Reading the interface between a nanobody and a HIT family protein

The surface this nanobody covers is a stretch of beta strands and neighbouring loops on a HIT family protein from Streptococcus pneumoniae. It mixes aromatic side chains with histidines and small polar groups. Every structure and binding outcome here is computed, and none has been measured.

The target sequence: MNDTNKNQYFVYEFDTSFVEMSYSQFFEGYCILFSKEPYPSLSDMPMEFRKEFLMEMSILGDAMLEVLNAYRINYDILGNSTPVLHAHLFPRYMWKRKREEKL

The starting nanobody: DVQLVESGGGLVQPGGSLRLSCAASGDILRPPIVGWYRQAPGKQRELVATIVGDFRKIYADSVKGRFTISRDNAKNTVYLQMNSLRPEDTAVYYCNALFLSDDFEEYDYWGQGTLVTVSS

Backbone model:
Amino acid sequence: MNDTNKNQYFVYEFDTSFVEMSYSQFFEGYCILFSKEPYPSLSDMPMEFRKEFLMEMSILGDAMLEVLNAYRINYDILGNSTPVLHAHLFPRYMWKRKREEKL
Amino acid sequence: DVQLVESGGGLVQPGGSLRLSCAASGDILRPPIVGWYRQAPGKQRELVATIVGDFRKIYADSVKGRFTISRDNAKNTVYLQMNSLRPEDTAVYYCNALFLSDDFEEYDYWGQGTLVTVSS
């Protein structure tokens, strides 16, 4: 079960990825999903690895929706200068939607 | 703003050891991906080592078994332990860290570099 040590990040491991849930002053409930193999982009992943990675990403998003009471998960896979593909998963909350206004 | 400050470079004889430090300053939490790169005179900058999260480590073939990357989250600092140094390791070593901003953009930051000279 989860420990009360606030100085440690939660780490979970899938077959092709691993997850960190870090505390961020900007993004409540934010998770990062890292590729276990050092592929720099989705397009560089072998297809079977890519399928598993993307499935694991969606499974994480579903778990986050259930656990965090978020209405949506945003998934960002950005271009970067590092050799390891990673995805940012942002939970979105109704109480923040009013503050985020727009359109 | 984020600033990365490298330290620990210097002159060392072949077979010697150095430990480089990359300290992140500013109002930024632990960067998720931090890397060490090096550039020798007349050559392109090359990746040396990357730490992903707390434990996943990736090394260039030329340094495997000799260099170790690690991090201390309490000090917001990443280290490169360089053992069994060779003249070919002579370069300016740069730290690179990625940060996700509050506008959902990913930015990479580079330090100023620290010179490592391996010479008899």
């Amino acid at each position: 079960m989860n420990d009360t040590n606030k100085n440690q990040y939660f780490v979970y491991e899938f077959d092709t990825s691993f997850v960190e849930m870090s505390y961020s002053q900007f993004f409540e409930g934010y998770c990062i999903l890292f590729s276990k193999e050092p592929y720099p982009s989705l397009s560089d992943m072998p297809m079977e690895f890519r399928k598993e990675f993307l499935m694991e990403m969606s499974i994480l998003g579903d778990a986050m929706l259930e656990v965090l009471n978020a209405y949506r998960i945003n998934y960002d896979i950005l271009g970067n200068s590092t050799p390891v593909l990673h995805a940012h998963l942002f939970p979105r909350y109704m109480w923040k939607r009013k503050r985020e206004e727009k359109l | 703003d984020v600033q990365l400050v490298e330290s620990g470079g210097g002159l060392v004889q072949p077979g010697g050891s150095l430990r480089l430090s990359c300290a992140a300053s500013g109002d930024i939490l632990r960067p998720p991906i931090v890397g060490w790169y090096r550039q020798a005179p007349g050559k392109q900058r090359e990746l040396v080592a990357t730490i992903v999260g707390d434990f996943r480590k990736i090394y260039a073939d030329s340094v495997k078994g000799r260099f170790t990357i690690s991090r201390d989250n309490a000090k917001n600092t990443v280290y490169l332990q360089m053992n069994s140094l060779r003249p070919e390791d002579t370069a300016v070593y740069y730290c690179n860290a990625l940060f996700l901003s509050d506008d959902f953009e990913e930015y990479d930051y580079w330090g100023q570099g620290t010179l490592v000279t391996v010479s008899s």

Numbering runs sequentially along each chain, without an antibody scheme. Replacements are always in the binder, whose recognition loops are CDR1, CDR2 and CDR3. Each candidate is built on and compared with the baseline, the best design so far.

How does replacing V with L at position 52, R with E at 56, E with N at 106 and D with Q at 108 change affinity? Prediction: it probably lowers it sharply. No reliable bound arrangement emerges, so we can only ask what is disturbed. In CDR2, V52 and R56 lie against target F18; in CDR3, E106 hydrogen-bonds to target H86 and H88, and D108 to target S81. Any of these could matter.

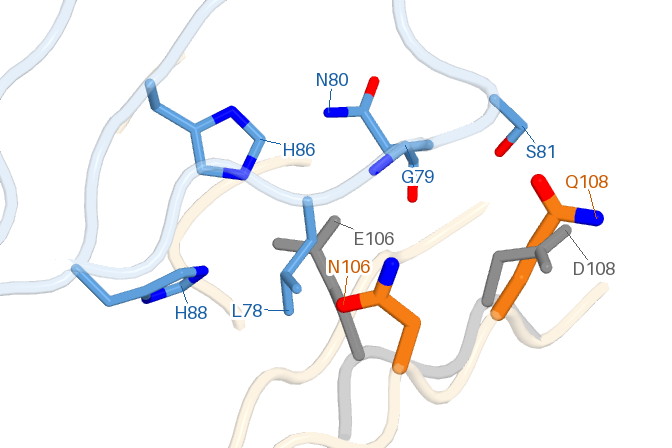
E to N at 106 and D to Q at 108, overlaid on the baseline pose near target S81, H86 and H88, with old side chains gray, new ones orange and target residues blue. Dashes in these pictures mark polar contacts in a single prediction; some don't hold up in repeat predictions, and the text doesn't count them.

How do G to K at position 53, S to A at 101, D to F at 102 and D to P at 108 look for binding? Prediction: very poor, again with no trustworthy pose. Lysine may be too large where G53 skirts target E20 and F34, and proline cannot keep the side-chain bond from D108 to target S81. The four effects cannot be separated.

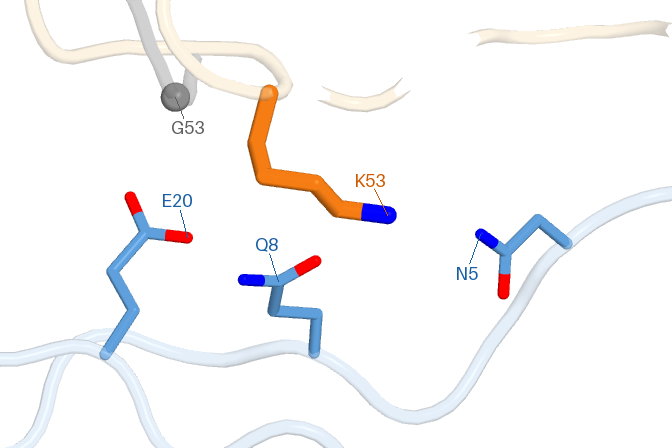
G to K at 53, with target N5, Q8 and E20.

Is E to M at position 106 expected to enhance or reduce affinity? Prediction: to reduce it greatly. This single replacement leaves the model unable to place the binder with confidence. Methionine could still rest on target L78, but it lacks the carboxylate that bonds to target H86 and H88, so those bonds appear central.

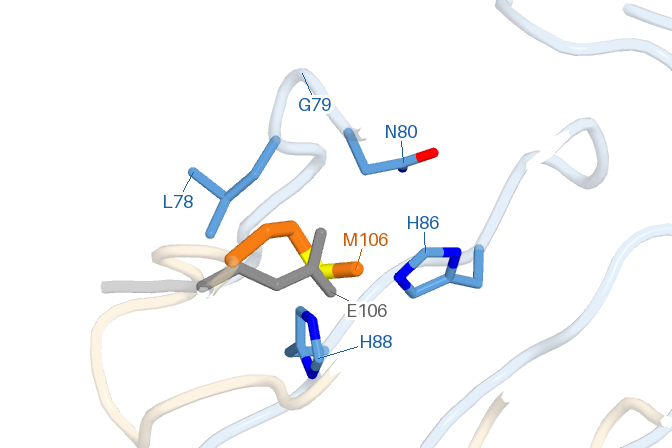
E to M at 106, overlaid on the baseline pose beside target L78, H86 and H88.

What does P to I at position 32 do to affinity? Prediction: it probably raises it. This CDR1 proline touches target I32 and F34; isoleucine keeps F34 and reaches target H86 and H88. The binder shifts, giving up the salt bridge from its R30 to target E20, but the branched hydrophobic side chain seems to fit these rings better. The candidate becomes the baseline.

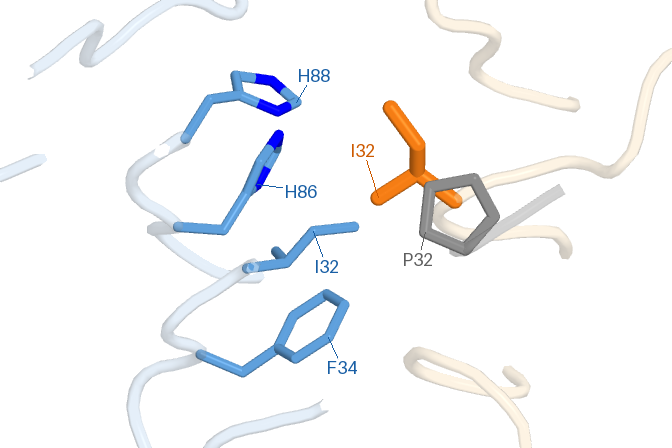
P to I at 32, with target I32, F34, H86 and H88.

How do R to K at position 30, I to L at 33, G to S at 53 and R to K at 56 look? Prediction: unremarkable, with binding about unchanged. K30 trades a hydrogen bond to target Y9 for a salt bridge to E20, while K56 loses one to target E13 and bonds to the K36 backbone. L33 keeps target F34, and S53 meets target F18. These modest exchanges may cancel, and the baseline stays.

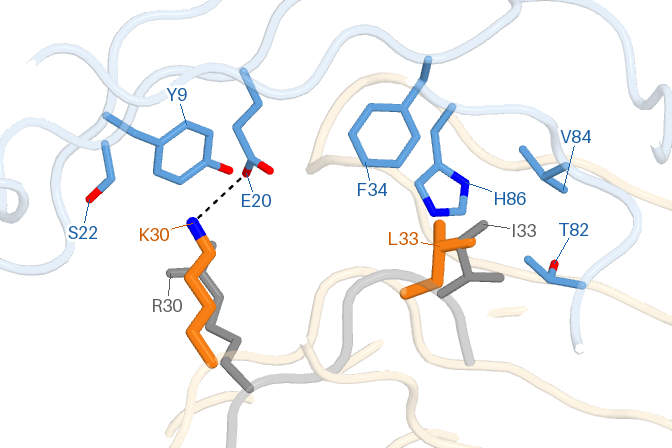
I to L at 33 and R to K at 30, with target Y9, E20, F34 and T82.

Should R to N at position 30, P to A at 31, D to I at 54 and D to R at 102 enhance or reduce affinity? Prediction: they should enhance it. D54 holds a negative charge close to target E20. Isoleucine removes that repulsion while keeping the backbone hydrogen bond and the contact with target Y9, a plausible but unisolated explanation. N30 and A31 make no lasting contact, and R102 keeps target F26. All four carry forward.

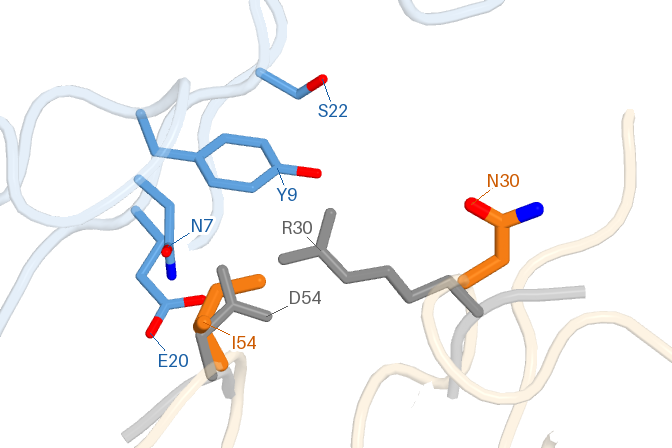
D to I at 54 and R to N at 30, with target N7, Y9, E20 and S22.

How does affinity respond to I to S at position 33, L to N at 98 and Y to V at 107? Prediction: it probably rises. S33 gives up hydrophobic contact with target F34 and P83, and both it and N98 hydrogen-bond to target T82. V107 only grazes target N80. The binder settles differently, its framework Y37 bonding to the target S81 backbone. Small polar groups seem to suit this hydroxyl-rich loop, and the trio joins the baseline.

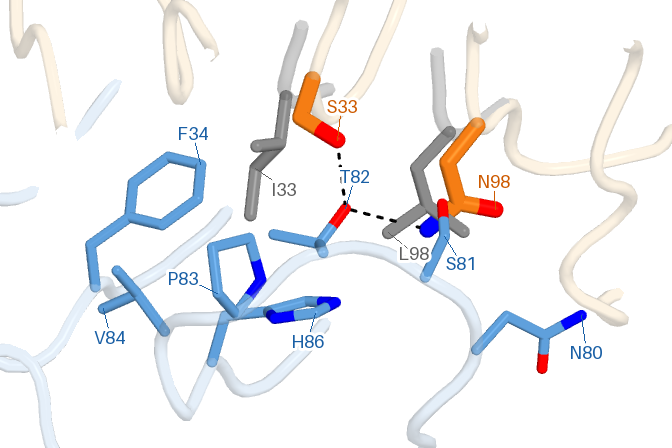
I to S at 33 and L to N at 98, with target F34, S81, T82 and P83.

How does F to G at position 104 look for binding? Prediction: essentially unchanged. The CDR3 ring lies against target F27 and F90, which glycine hardly reaches, and binder L100 also loses target H88. The contacts do not explain why this costs so little. The baseline keeps F104.

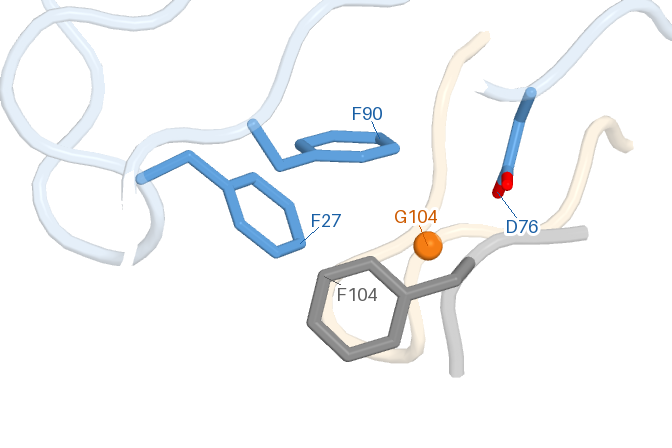
F to G at 104, with target F27, D76 and F90.

Are S to T at position 33, T to M at 50, R to D at 56 and E to I at 106 enhancing or reducing? Prediction: strongly reducing. I106 keeps target L78 but loses the bonds to both histidines, consistent with the methionine result. T33 no longer bonds to target T82, and D56 loses the target S35 and K36 backbone. M50 still touches target P83. With so many polar links gone, the blame may be shared.

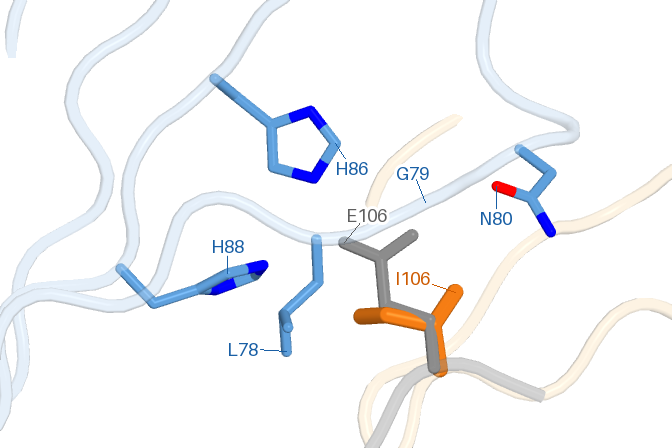
E to I at 106, with target L78, N80, H86 and H88.

How does K to P at position 57 change affinity? Prediction: it probably leaves it as it is. Neither residue keeps contact with the target, and CDR2 apparently tolerates proline's restricted backbone. The baseline stands.

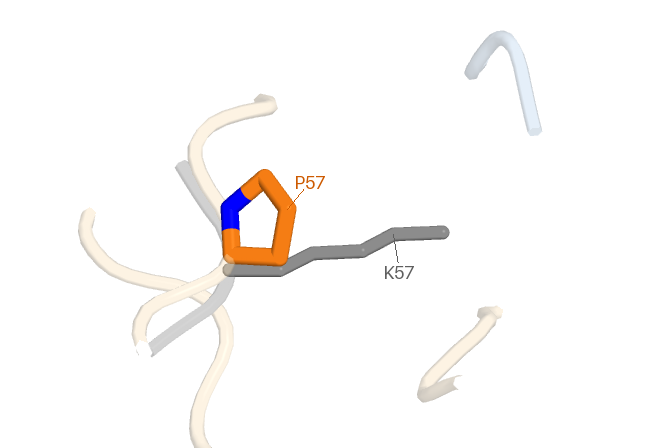
K to P at 57, with no target residue close enough to draw.

How do I to S at position 32, I to Q at 54, R to F at 56 and L to H at 100 look? Prediction: very poor. The pose moves, and S32 retains only target H86 from the broad patch that isoleucine covers. H100 gains a bond to target D76 but leaves F27 and Y30. F56 cannot bond to the target backbone as arginine does, while Q54 preserves its contacts. Lost hydrophobic cover is a likely contributor.

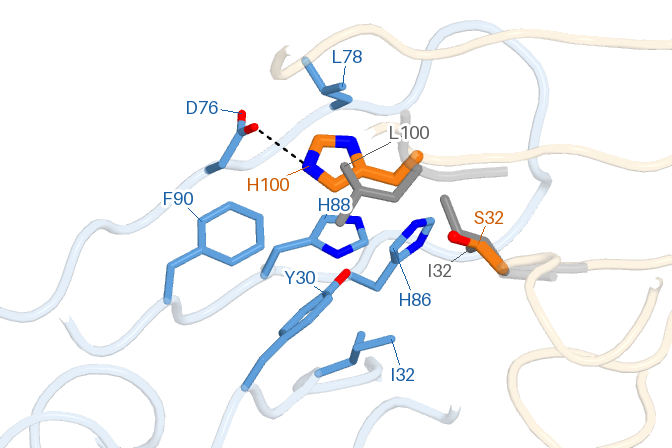
L to H at 100 and I to S at 32, with target Y30, D76, H86, H88 and F90.

Would N to V at position 30, T to Q at 50, I to S at 54 and D to A at 108 enhance or reduce affinity? Prediction: they would reduce it. A108 loses the hydrogen bonds to target N80 and S81. S54 adds one to target E20 but stops covering Y9. V30 exchanges a bond to target S24 for one to Y9, and Q50 stays on target P83. The gains evidently fall short.

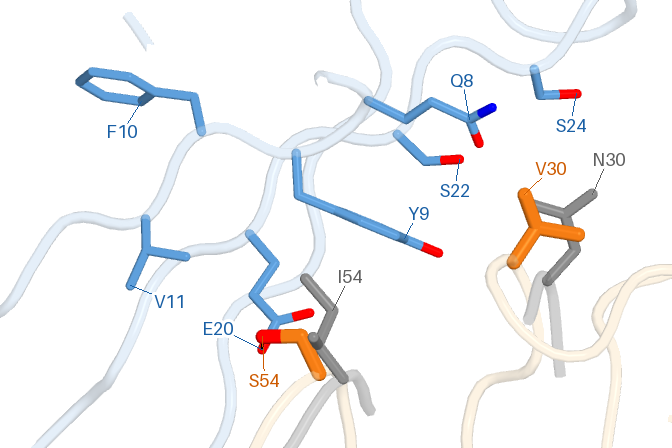
I to S at 54 and N to V at 30, with target Y9, E20 and S24.

What happens to affinity with S to R at position 33, L to A at 100, S to T at 101 and R to K at 102? Prediction: it probably falls. R33 bonds to target S81 and T82, yet binder I32 and Y37 lose contacts, perhaps through crowding. Alanine is too short to fill leucine's place among target F27, Y30, H88 and F90. T101 changes little, and K102 adds target F27.

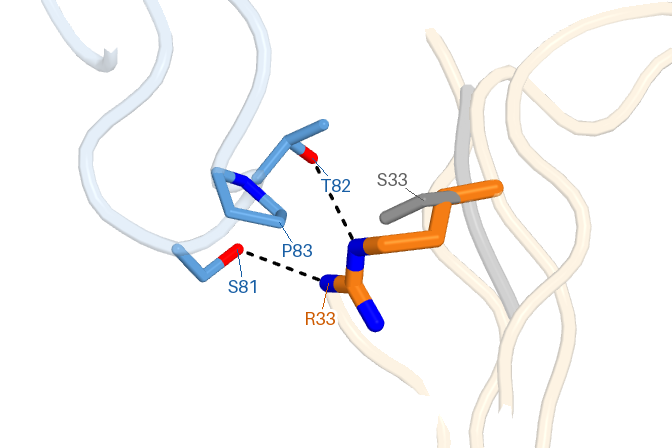
S to R at 33, with target S81, T82 and P83.

How do K to P at position 57, N to L at 96, S to D at 101 and F to G at 104 look? Prediction: promising, with binding improved. L96 drops a hydrogen bond to target S81, and D101, like serine, only brushes target F27. Binder F55 gains target V11 and N98 gains S81, while E106 leaves target N80. P57 and G104 were each neutral alone, which points to the other two or to the combination, but the contacts offer no clear cause. All four enter the baseline.

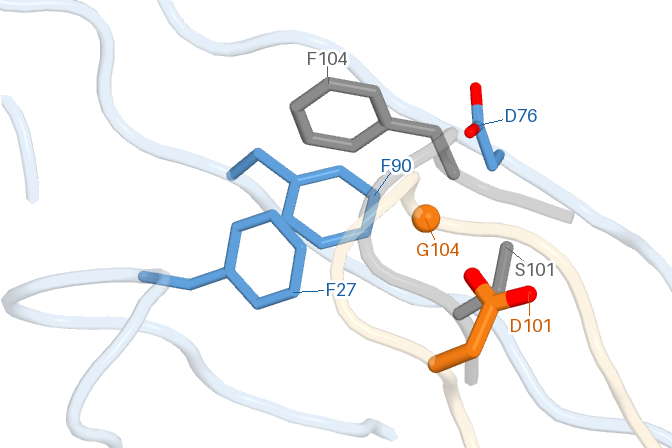
F to G at 104 and S to D at 101, with target F27, D76 and F90.

Is S to M at position 33 expected to enhance or reduce affinity? Prediction: to reduce it severely. Methionine touches more, spanning target F34, T82, P83, V84 and H86, but loses serine's hydrogen bond to T82. The pose shifts, and binder I32 leaves target I32 and T82. More contact at one position can apparently spoil the fit next door.

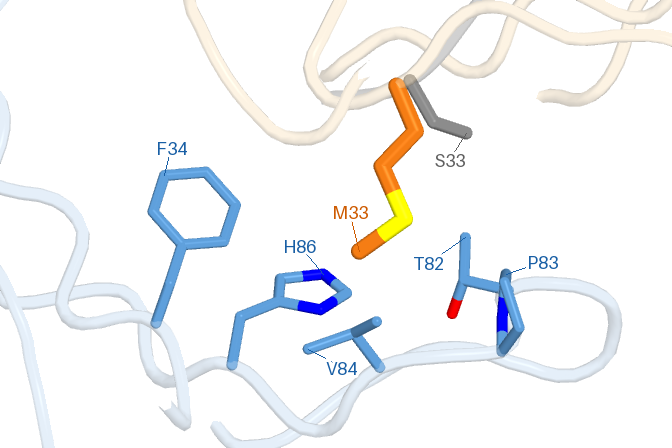
S to M at 33, with target F34, T82, P83, V84 and H86.

How do D to P at position 101, D to T at 103 and G to H at 104 change affinity? Prediction: they probably lower it. H104 gains a bond to target D76 and contact with F90, but binder R102 loses target F26. P101 and T103 remain at the fringe of target F27. Altered loop shape or the loss of two negative charges may be responsible.

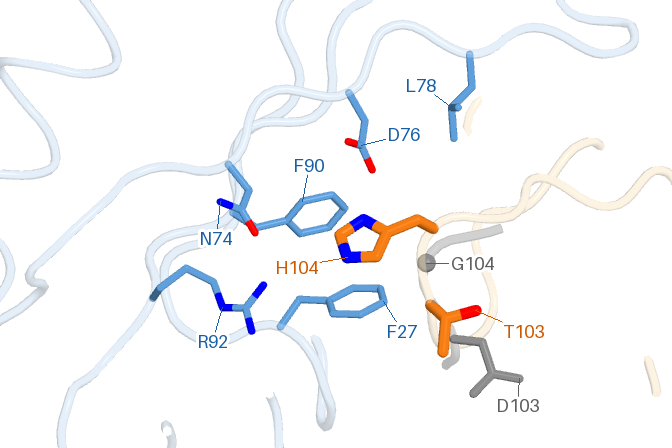
G to H at 104 and D to T at 103, with target F27, D76 and F90.

How do G to Y at position 26, R to S at 56, L to I at 96 and N to Q at 98 look? Prediction: very poor. Y26 stays away from the target, I96 is still marginal at target S81, and Q98 still bonds to target T82. The clearest loss is at 56, where serine keeps target F18 but cannot reach the S35 and K36 backbone, though it is not tested alone.

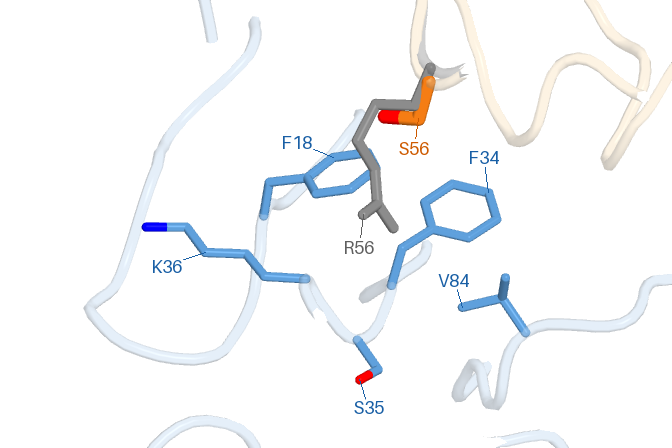
R to S at 56, with target F18, S35 and K36.

The best design is therefore the baseline that adds P57, L96, D101 and G104 to the earlier gains. It is predicted to bind far better than the starting nanobody, with a confidently modelled interface.

Its sequence: DVQLVESGGGLVQPGGSLRLSCAASGDILNAISVGWYRQAPGKQRELVATIVGIFRPIYADSVKGRFTISRDNAKNTVYLQMNSLRPEDTAVYYCLANFLDRDGEEVDYWGQGTLVTVSS

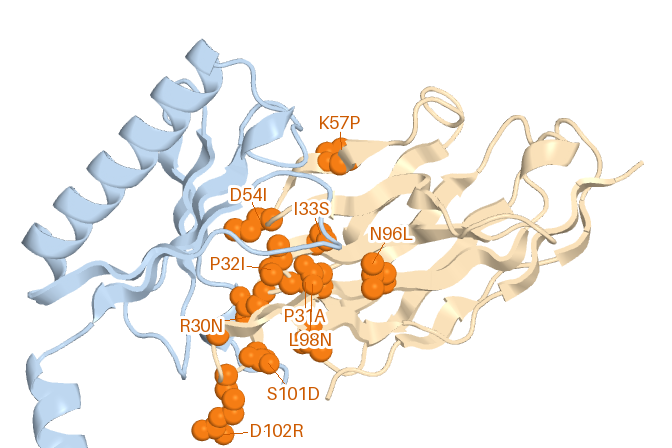
The whole final complex, with the target pale blue, the binder pale orange and side chains that differ from the start as orange spheres.

What does this target want from a binder? Single replacements give the firmest evidence: the predictions favor glutamate at 106 for target H86 and H88, isoleucine at 32 against target F34 and those histidines, and serine at 33 to bond with target T82. Grouped replacements suggest leucine at 100 among the target's aromatic rings, an uncharged hydrophobic residue at 54 beside target Y9 and E20, and a long basic one at 56 to reach the target K36 backbone. They also favor asparagine at 98 and aspartate at 108 for target T82 and S81.

The predictions argue against removing the carboxylate at 106, adding bulk at 33 in this pose, shortening the side chain at 56, or making 32 and 100 small or polar. Position 57 tolerates proline, and 104 needs no ring. Throughout, they favor side chains that preserve the surrounding fit over those that merely add contacts.